The target is the chaperone protein DnaK, from Bacteria.

Target sequence: MTMIGIDLGTTNSLCAYWDNDKPVIIPNVLGKHLTPSVVSVDDTGEILVGQIAQERLITHPGLTAAAFKRYMGTEKLYTMGSHVFTPEELSSFVLRALKADAEAYLGHPVTEAVISVPAYFNDTQRKATKRQLSWPDSKWSV

Starting nanobody, with both chains numbered sequentially as shown: QVQLVESGGGLVQAGGSLRLSCAASGSIKGIIAMGWYRQAPGKQRELVAAITSSGFIYYADSVKGRFTLSRDNAKNTVYLQMNSLKPEDTAVYYCNVEGLYSYWGQGTQVTVSS

This is the structural model for those sequences.
């Protein structure tokens, strides 16, 4: 069972695992080390994350959100088509996409992760991150 | 509440075929990926195949060329067509849906006899 590390950035996110005490960056499904921290809702209501979502900032601005990490722990809401999302829910989609990329790369489920947050996060923002990342079958550290 | 309903498992001779299906029901606020994992007795659960919302499809090396994953978006259903089955494919197969949460089915047994 492999523990992964996730850097959830305001603009880009990345994922790594430990190989003999050395971090190894896990590429996303496009072979890139960085995944844009962008979420978009497609025409069928499915969630797009990363590069594909970033391309939709121009073409579908009302369905696409970015830079939502800095609003975690606030009352801000994102209306995207028929959906309304919190910053925590949008961040959760990014985390889930990185987890899926890691599982595809590693070939097995990932149940534990350490998620780095900026040092300037206040206690409310840290608690909000932990609350949204609590999943029944996974362990997450903030 | 989300429920995953798996079907299509069973007993089959080596070289045969099975088609697994998994229908996701309930209130899903968004889907990022759907796919299949498997677990043989005494082994770690492994990823078999997954499809992302962007259409990217992953297959484990051990099943490439033999298994085909497809999705019916209108029904939130994912299918795993398993051809040229081998005794090594014997396992409990679990449906997985990734959205705001990670959802898992209860598993369906696939047994391939030689």

Everything said here about binding, the poses and the outcomes alike, comes from computed structure predictions and not from measurement.

## Candidate 1: S102V

The mutation S102V falls in CDR3 of the binder. In the starting design, Ser102 makes only glancing contact with Arg96, Lys99 and Asp137 of the target. Valine removes the hydroxyl and puts a greasy, slightly larger side chain in its place.

This candidate is computed to be unfavorable, and the starting design remains the current lead. The model no longer settles on a trustworthy placement for the binder, so there are no new contacts to read. Such light contacts in the lead don't explain the loss.

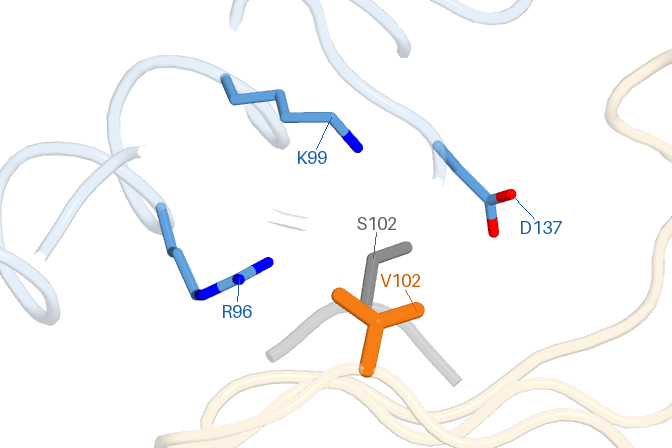
S102V in close-up, with the old side chain in gray, the new one in orange and the target's Arg96, Lys99 and Asp137 in blue. Dashes in these pictures mark polar contacts in a single prediction; the text goes by what most predictions agree on, which may be fewer bonds.

## Candidate 2: L100K

L100K also lies in CDR3. The binder's Leu100 rests against Glu89 and Phe93 of the target, while its backbone hydrogen-bonds to Ser92. Lysine brings a long, positively charged side chain to that spot.

The change is computed to be strongly unfavorable, and the lead stays as it is. The predicted pose loses its reliability. The likely reason is that a charged group makes a poor substitute for a hydrophobic one beside Phe93, even with the acidic Glu89 close by.

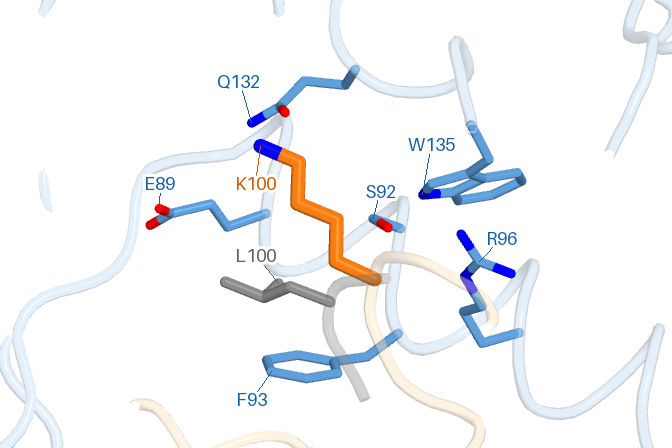
L100K laid onto the earlier design's pose, with the target's Glu89, Ser92, Phe93, Arg96, Gln132 and Trp135.

## Candidate 3: K29N and G99I

Two mutations come together here. In CDR1, K29N replaces a lysine that forms a salt bridge with the target's Glu89, packs against Phe85 and Glu89, and hydrogen-bonds through its side chain to the backbone of Val84. In CDR3, G99I puts a branched hydrophobic residue where a glycine brushes Phe93 and Arg96.

Together they are computed to be strongly unfavorable, so neither is carried forward. Again the model offers no dependable placement. Asparagine is uncharged and cannot keep the salt bridge to Glu89, which probably hurts, but the added bulk at position 99 could matter as much. The pair leaves the two effects tangled.

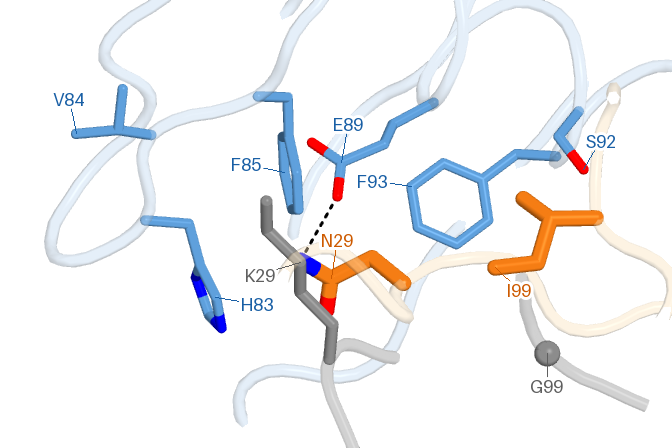
K29N and G99I in close-up, with the target's His83, Val84, Phe85, Glu89, Ser92 and Phe93.

## Candidate 4: I32V and L100H

I32V trims a CDR1 side chain that packs on Ile47, Phe93, Arg96 and Ala97 of the target. L100H returns to the CDR3 leucine that sits against Glu89 and Phe93, this time offering an aromatic but polar ring.

The result is another strongly unfavorable computation, and the current lead is unchanged. No pose emerges that can be relied on. Both mutations take hydrophobic surface away from the neighborhood of Phe93, which is a plausible cause, though the candidate can't say which one weighs more.

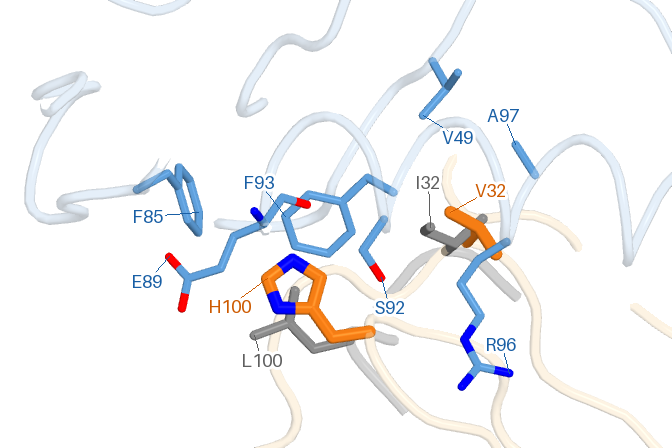
L100H and I32V laid onto the earlier design's pose, with the target's Val49, Phe85, Glu89, Ser92, Phe93, Arg96 and Ala97.

## Candidate 5: S53K and L100W

S53K is in CDR2, where the binder's Ser53 packs on Glu46 and hydrogen-bonds through its side chain to the backbone of Ile47. The lysine places a positive charge near that glutamate. L100W keeps position 100 hydrophobic but makes it far larger.

This pair, too, is computed to be strongly unfavorable, and the lead holds. The model is unsure where the binder sits. Tryptophan has the right greasy character for Phe93, so its size is the likelier problem at position 100, but the contribution of Lys53 remains unknown.

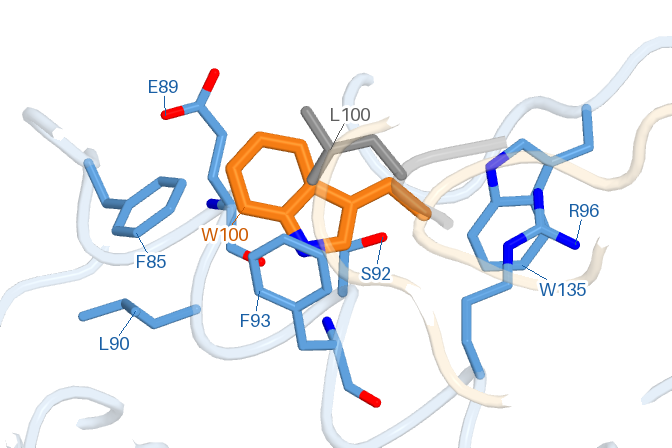
L100W laid onto the earlier design's pose, with the target's Phe85, Glu89, Leu90, Ser92, Phe93, Arg96 and Trp135.

## Candidate 6: G30F and S53G

G30F swaps a CDR1 glycine, which just grazes Ile47 and Phe93 of the target, for a large aromatic residue. S53G strips the CDR2 serine of its side chain, and with it the means to hydrogen-bond to the backbone of Ile47.

The combination is computed to be favorable, and both mutations pass into the current lead. Phe30 now packs on Ile47, His83, Phe85 and Phe93, and its backbone pairs with that of Gly45. Gly53 keeps only light contact with Glu46, Ile47 and Leu48. Elsewhere, the side chain of Tyr58 gains a hydrogen bond to the backbone of Ala104, and the backbone of Gly99 gains one to Arg96, while Lys29 gives up its packing and its bond to Val84. The likeliest source of the gain is the aromatic ring among hydrophobic neighbors, though the two mutations are not tested apart.

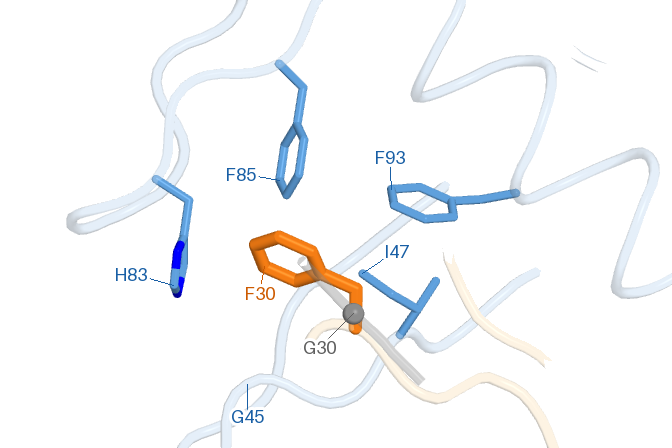
G30F in close-up, with the target's Gly45, Ile47, His83, Phe85 and Phe93.

## Candidate 7: A33V and Y58N

A33V enlarges a CDR1 alanine that only skims the target's Ala100. Y58N, in CDR2, replaces the tyrosine that packs on Ala104 and hydrogen-bonds to its backbone with a much smaller polar residue.

The model computes this pair to be favorable, and Val33 and Asn58 both join the lead. Val33 now packs properly on Ala100. Asn58 still rests on Ala104 but no longer makes the hydrogen bond. Valine's extra hydrophobic bulk is a reasonable explanation, although the separate effect of Asn58 stays open.

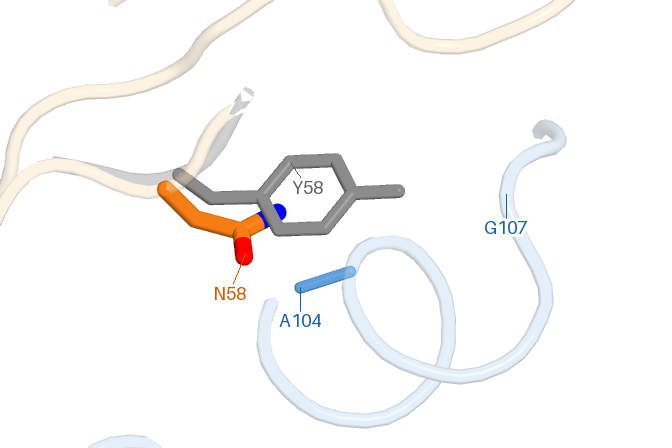
Y58N in close-up, with the target's Ala104 and Gly107.

## Candidate 8: F30A and I31V

F30A cuts the CDR1 phenylalanine back to a methyl group. In the lead, that ring packs on Ile47, His83, Phe85 and Phe93 of the target, and the residue's backbone pairs with Gly45. I31V slightly shortens the neighboring residue, whose backbone pairs with Ile47.

Computed against the lead, the pair is unfavorable, and Phe30 and Ile31 stay. Ala30 still reaches Ile47, Phe85 and Phe93, but it loses His83 and the backbone bond to Gly45. Val31 keeps its own backbone bond, and Leu100 picks up packing on Glu89. The lost aromatic surface at position 30 is the probable cause.

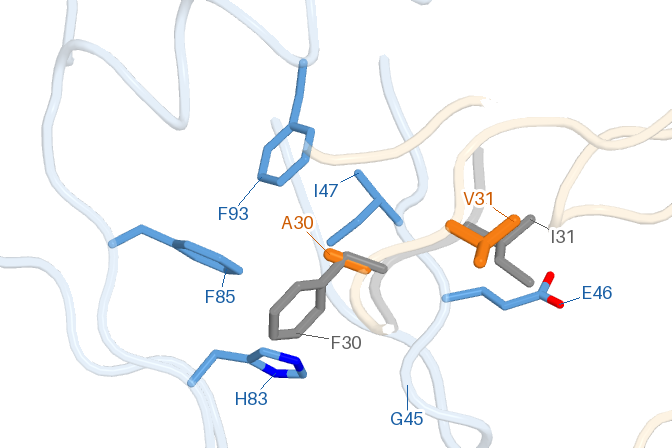
F30A and I31V in close-up, with the target's Gly45, Glu46, Ile47, His83, Phe85 and Phe93.

## Candidate 9: S54N and Y101E

S54N changes a CDR2 serine that packs on the target's Ile52. Y101E, in CDR3, replaces a tyrosine that makes only slight contact with Arg96 by an acidic residue.

This one is computed to be neither favorable nor unfavorable, and the lead goes on without either mutation. Asn54 has only loose contact with Val29, Leu48 and Ile52, and the binder's Phe56 lets go of Ile52 as well. Glu101 touches Arg96 as lightly as the tyrosine did. Perhaps the lost packing around Ile52 counts for little.

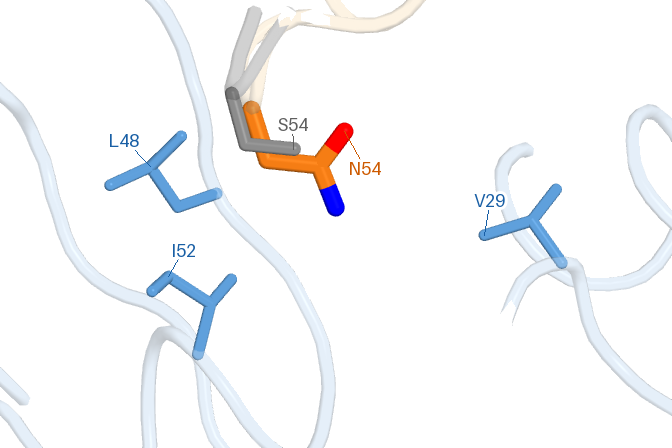
S54N in close-up, with the target's Val29, Leu48 and Ile52.

## Candidate 10: G53S and Y101E

G53S puts back the CDR2 serine of the starting design, at a position where glycine has only faint contact with Asp42, Glu46 and Leu48 of the target. Y101E appears again, replacing the tyrosine that skims Arg96.

Here the computation comes out favorable, and Ser53 and Glu101 both enter the current lead. Ser53 forms a hydrogen bond with Glu46, whereas Glu101 still does no more than graze Arg96. The new polar contact at Glu46 is the more visible candidate for the gain, but the pair doesn't prove it.

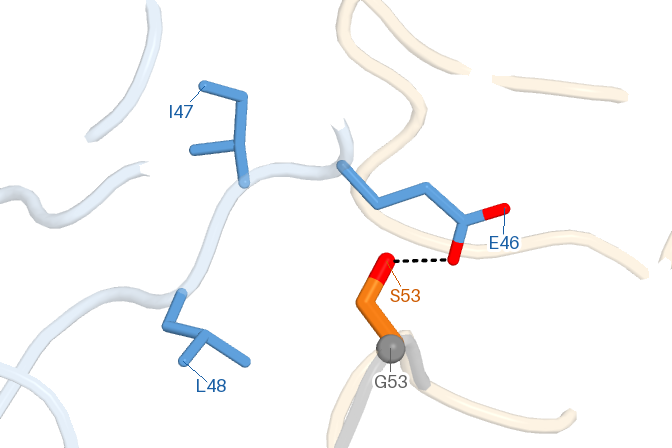
G53S in close-up, with the target's Glu46, Ile47 and Leu48.

## Candidate 11: F30L and I31T

F30L keeps position 30 hydrophobic but gives up the aromatic ring that packs on Ile47, His83, Phe85 and Phe93. I31T swaps the adjacent isoleucine, which packs on Glu46 and pairs through its backbone with Ile47, for a smaller and more polar residue.

Together the two are computed to be strongly unfavorable, and the lead is kept. The placement becomes too uncertain to interpret. Losing the ring may contribute, but the contacts can't explain why the drop is so large, or how the two positions share it.

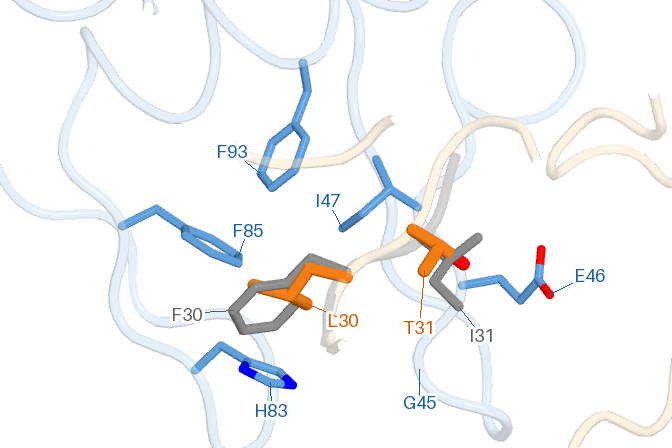
F30L and I31T in close-up, with the target's Gly45, Glu46, Ile47, His83, Phe85 and Phe93.

## Candidate 12: E98A and L100N

E98A removes a CDR3 glutamate that forms a salt bridge with the target's Arg96. L100N puts a polar amide in place of the leucine that packs on Glu89 and Phe93, and whose backbone now hydrogen-bonds to Arg96.

The pair is computed to be strongly unfavorable, and neither mutation is kept. Confidence in the pose collapses. Alanine cannot form the salt bridge and asparagine is a weak hydrophobic partner for Phe93, so either loss, or both, could be responsible.

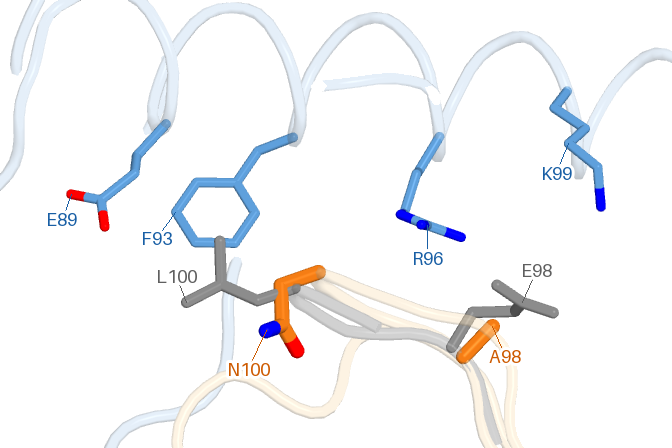
L100N and E98A laid onto the earlier design's pose, with the target's Glu89, Phe93, Arg96 and Lys99.

## Candidate 13: I57T and E101Y

I57T alters a CDR2 residue that has no lasting contact with the target. E101Y restores the original tyrosine at a position where glutamate only brushes Arg96.

The computed effect is neutral, and the lead keeps Ile57 and Glu101. Thr57 is as detached from the target as the isoleucine was, and Tyr101 makes the same slight contact with Arg96. With so little touching the target at either site, a flat result is unsurprising.

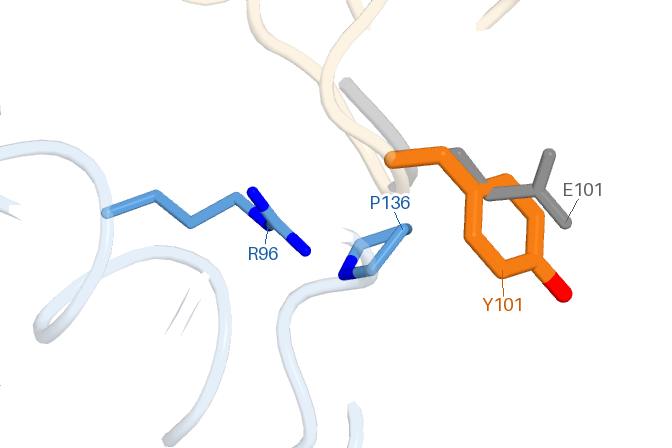
E101Y in close-up, with the target's Arg96 and Pro136.

## Candidate 14: I57T and S102V

I57T returns, this time beside S102V. In the current lead, the binder's Ser102 packs on the target's Pro136.

Neither a favorable nor an unfavorable shift is computed, so the lead doesn't move. Val102 packs on both Arg96 and Pro136. Meanwhile Glu98 loses its salt bridge with Arg96 and ends up near Glu103, which carries the same charge. The added packing may offset that electrostatic loss. Valine at 102 is evidently tolerated better here than in the starting design, for reasons the contacts don't reveal.

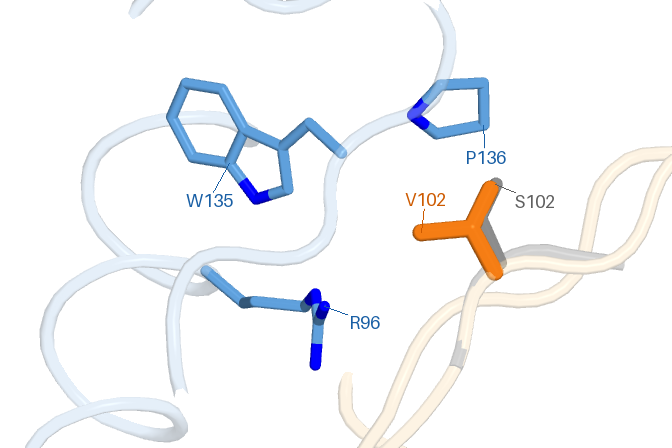
S102V in close-up in the newer lead, with the target's Arg96, Trp135 and Pro136.

## Candidate 15: I31R and G99S

I31R places a long, positively charged side chain where isoleucine packs on Glu46 and pairs through its backbone with Ile47. G99S adds a small hydroxyl group at the CDR3 glycine whose backbone hydrogen-bonds to Arg96.

The model finds the pair unfavorable, and the lead stands. Both backbone bonds survive. Yet Arg31 no longer packs on Glu46 and shows no salt bridge to it, and Ser53 drops its hydrogen bond to Glu46 and shifts onto Val49. This weakened contact around Glu46 probably accounts for the result, with the part played by Ser99 unresolved.

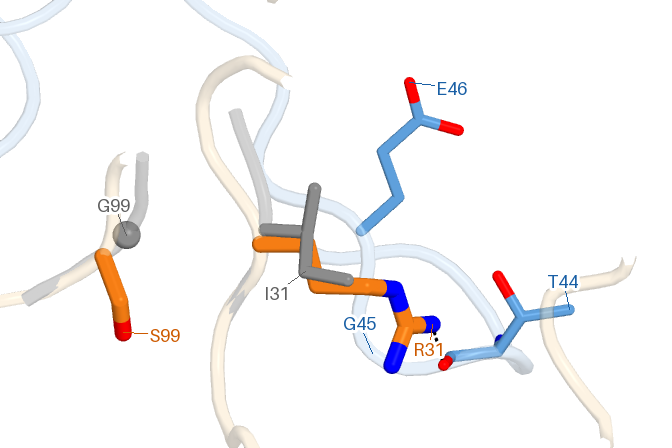
I31R and G99S in close-up, with the target's Thr44, Gly45 and Glu46.

## Candidate 16: T52R

T52R stands alone. The binder's Thr52, in CDR2, has only passing contact with Val29 of the target, and arginine gives the position both reach and a positive charge.

The mutation is computed to be favorable, and Arg52 becomes part of the lead. It packs on Val29 and Ala100, hydrogen-bonds through its side chain to the backbone of Ala100, and forms a salt bridge with Asp101. As this is the only change, the predicted gain belongs to it, most likely because its charge complements that of Asp101.

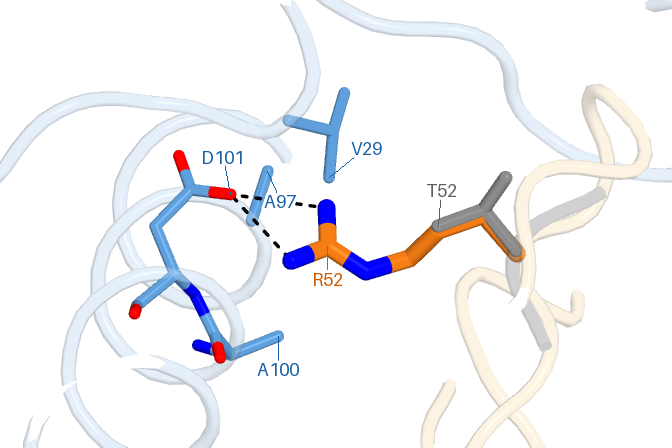
T52R in close-up, with the target's Val29, Ala97, Ala100 and Asp101.

## Candidate 17: S102T

S102T is a modest change in CDR3. It keeps the hydroxyl of the serine that packs on Pro136 and adds a methyl group.

The computed outcome is level with the lead, so Ser102 is retained. Thr102 hydrogen-bonds to Arg96 but no longer packs on Pro136. One contact seems to be traded for another of similar worth.

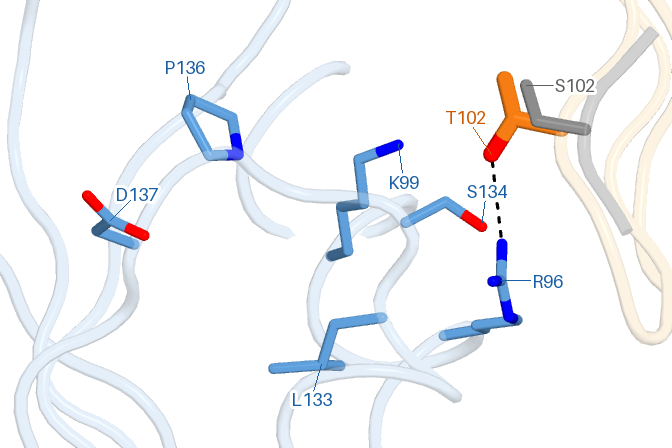
S102T in close-up, with the target's Arg96, Lys99, Leu133, Ser134, Pro136 and Asp137.

## The overall best

The best design is candidate 16, which is predicted to be far better than the starting nanobody and has a confident modelled interface. It differs from the start by G30F, A33V, T52R, Y58N and Y101E, with Ser53 back to its original identity.

Final sequence: QVQLVESGGGLVQAGGSLRLSCAASGSIKFIIVMGWYRQAPGKQRELVAAIRSSGFINYADSVKGRFTLSRDNAKNTVYLQMNSLKPEDTAVYYCNVEGLESYWGQGTQVTVSS

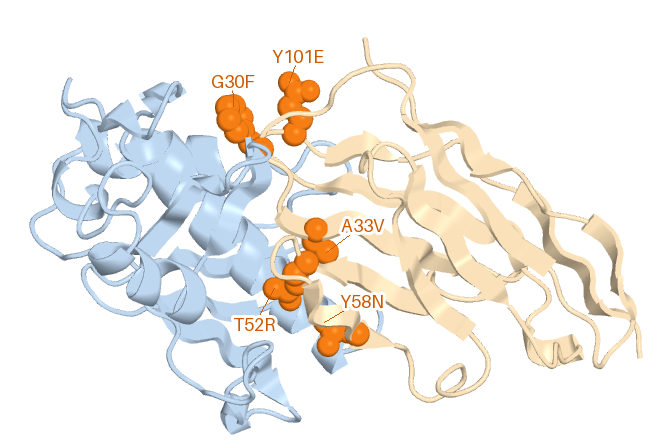
The whole final complex, with the target in pale blue, the binder in pale orange and the side chains that differ from the start as orange spheres.

## What this target wants from a binder

The predictions favor a compact hydrophobic residue at position 100, against Phe93 and Glu89. Lysine alone is strongly unfavorable there, and histidine, tryptophan and asparagine all fail in pairs, so leucine is the residue to keep. Position 30 appears to want an aromatic side chain for the patch formed by Ile47, His83, Phe85 and Phe93. Phenylalanine arrives with a gain, and both alanine and leucine come with losses, though always alongside another mutation. Ile31 and Ile32 are also best left hydrophobic, with the same caveat.

The target's acidic residues reward complementary partners. Arg52, which reaches Asp101, is the clearest case because it is tested alone. Ser53 suits Glu46, probably through its hydrogen bond. A positive charge near an acid is no guarantee, however, as Arg31 and Lys53 show in their pairs. Glu98 can pair with Arg96, but candidate 14 loses that salt bridge without a net penalty, so it looks helpful and not clearly essential.

Position 99 is safest as glycine, since both replacements come in unfavorable pairs. Positions 57 and 101 have little contact and seem to matter little, and 102 accepts threonine, and valine in the later lead. What to avoid, above all, is charge, polarity or excess bulk at position 100, and the loss of the aromatic ring at position 30.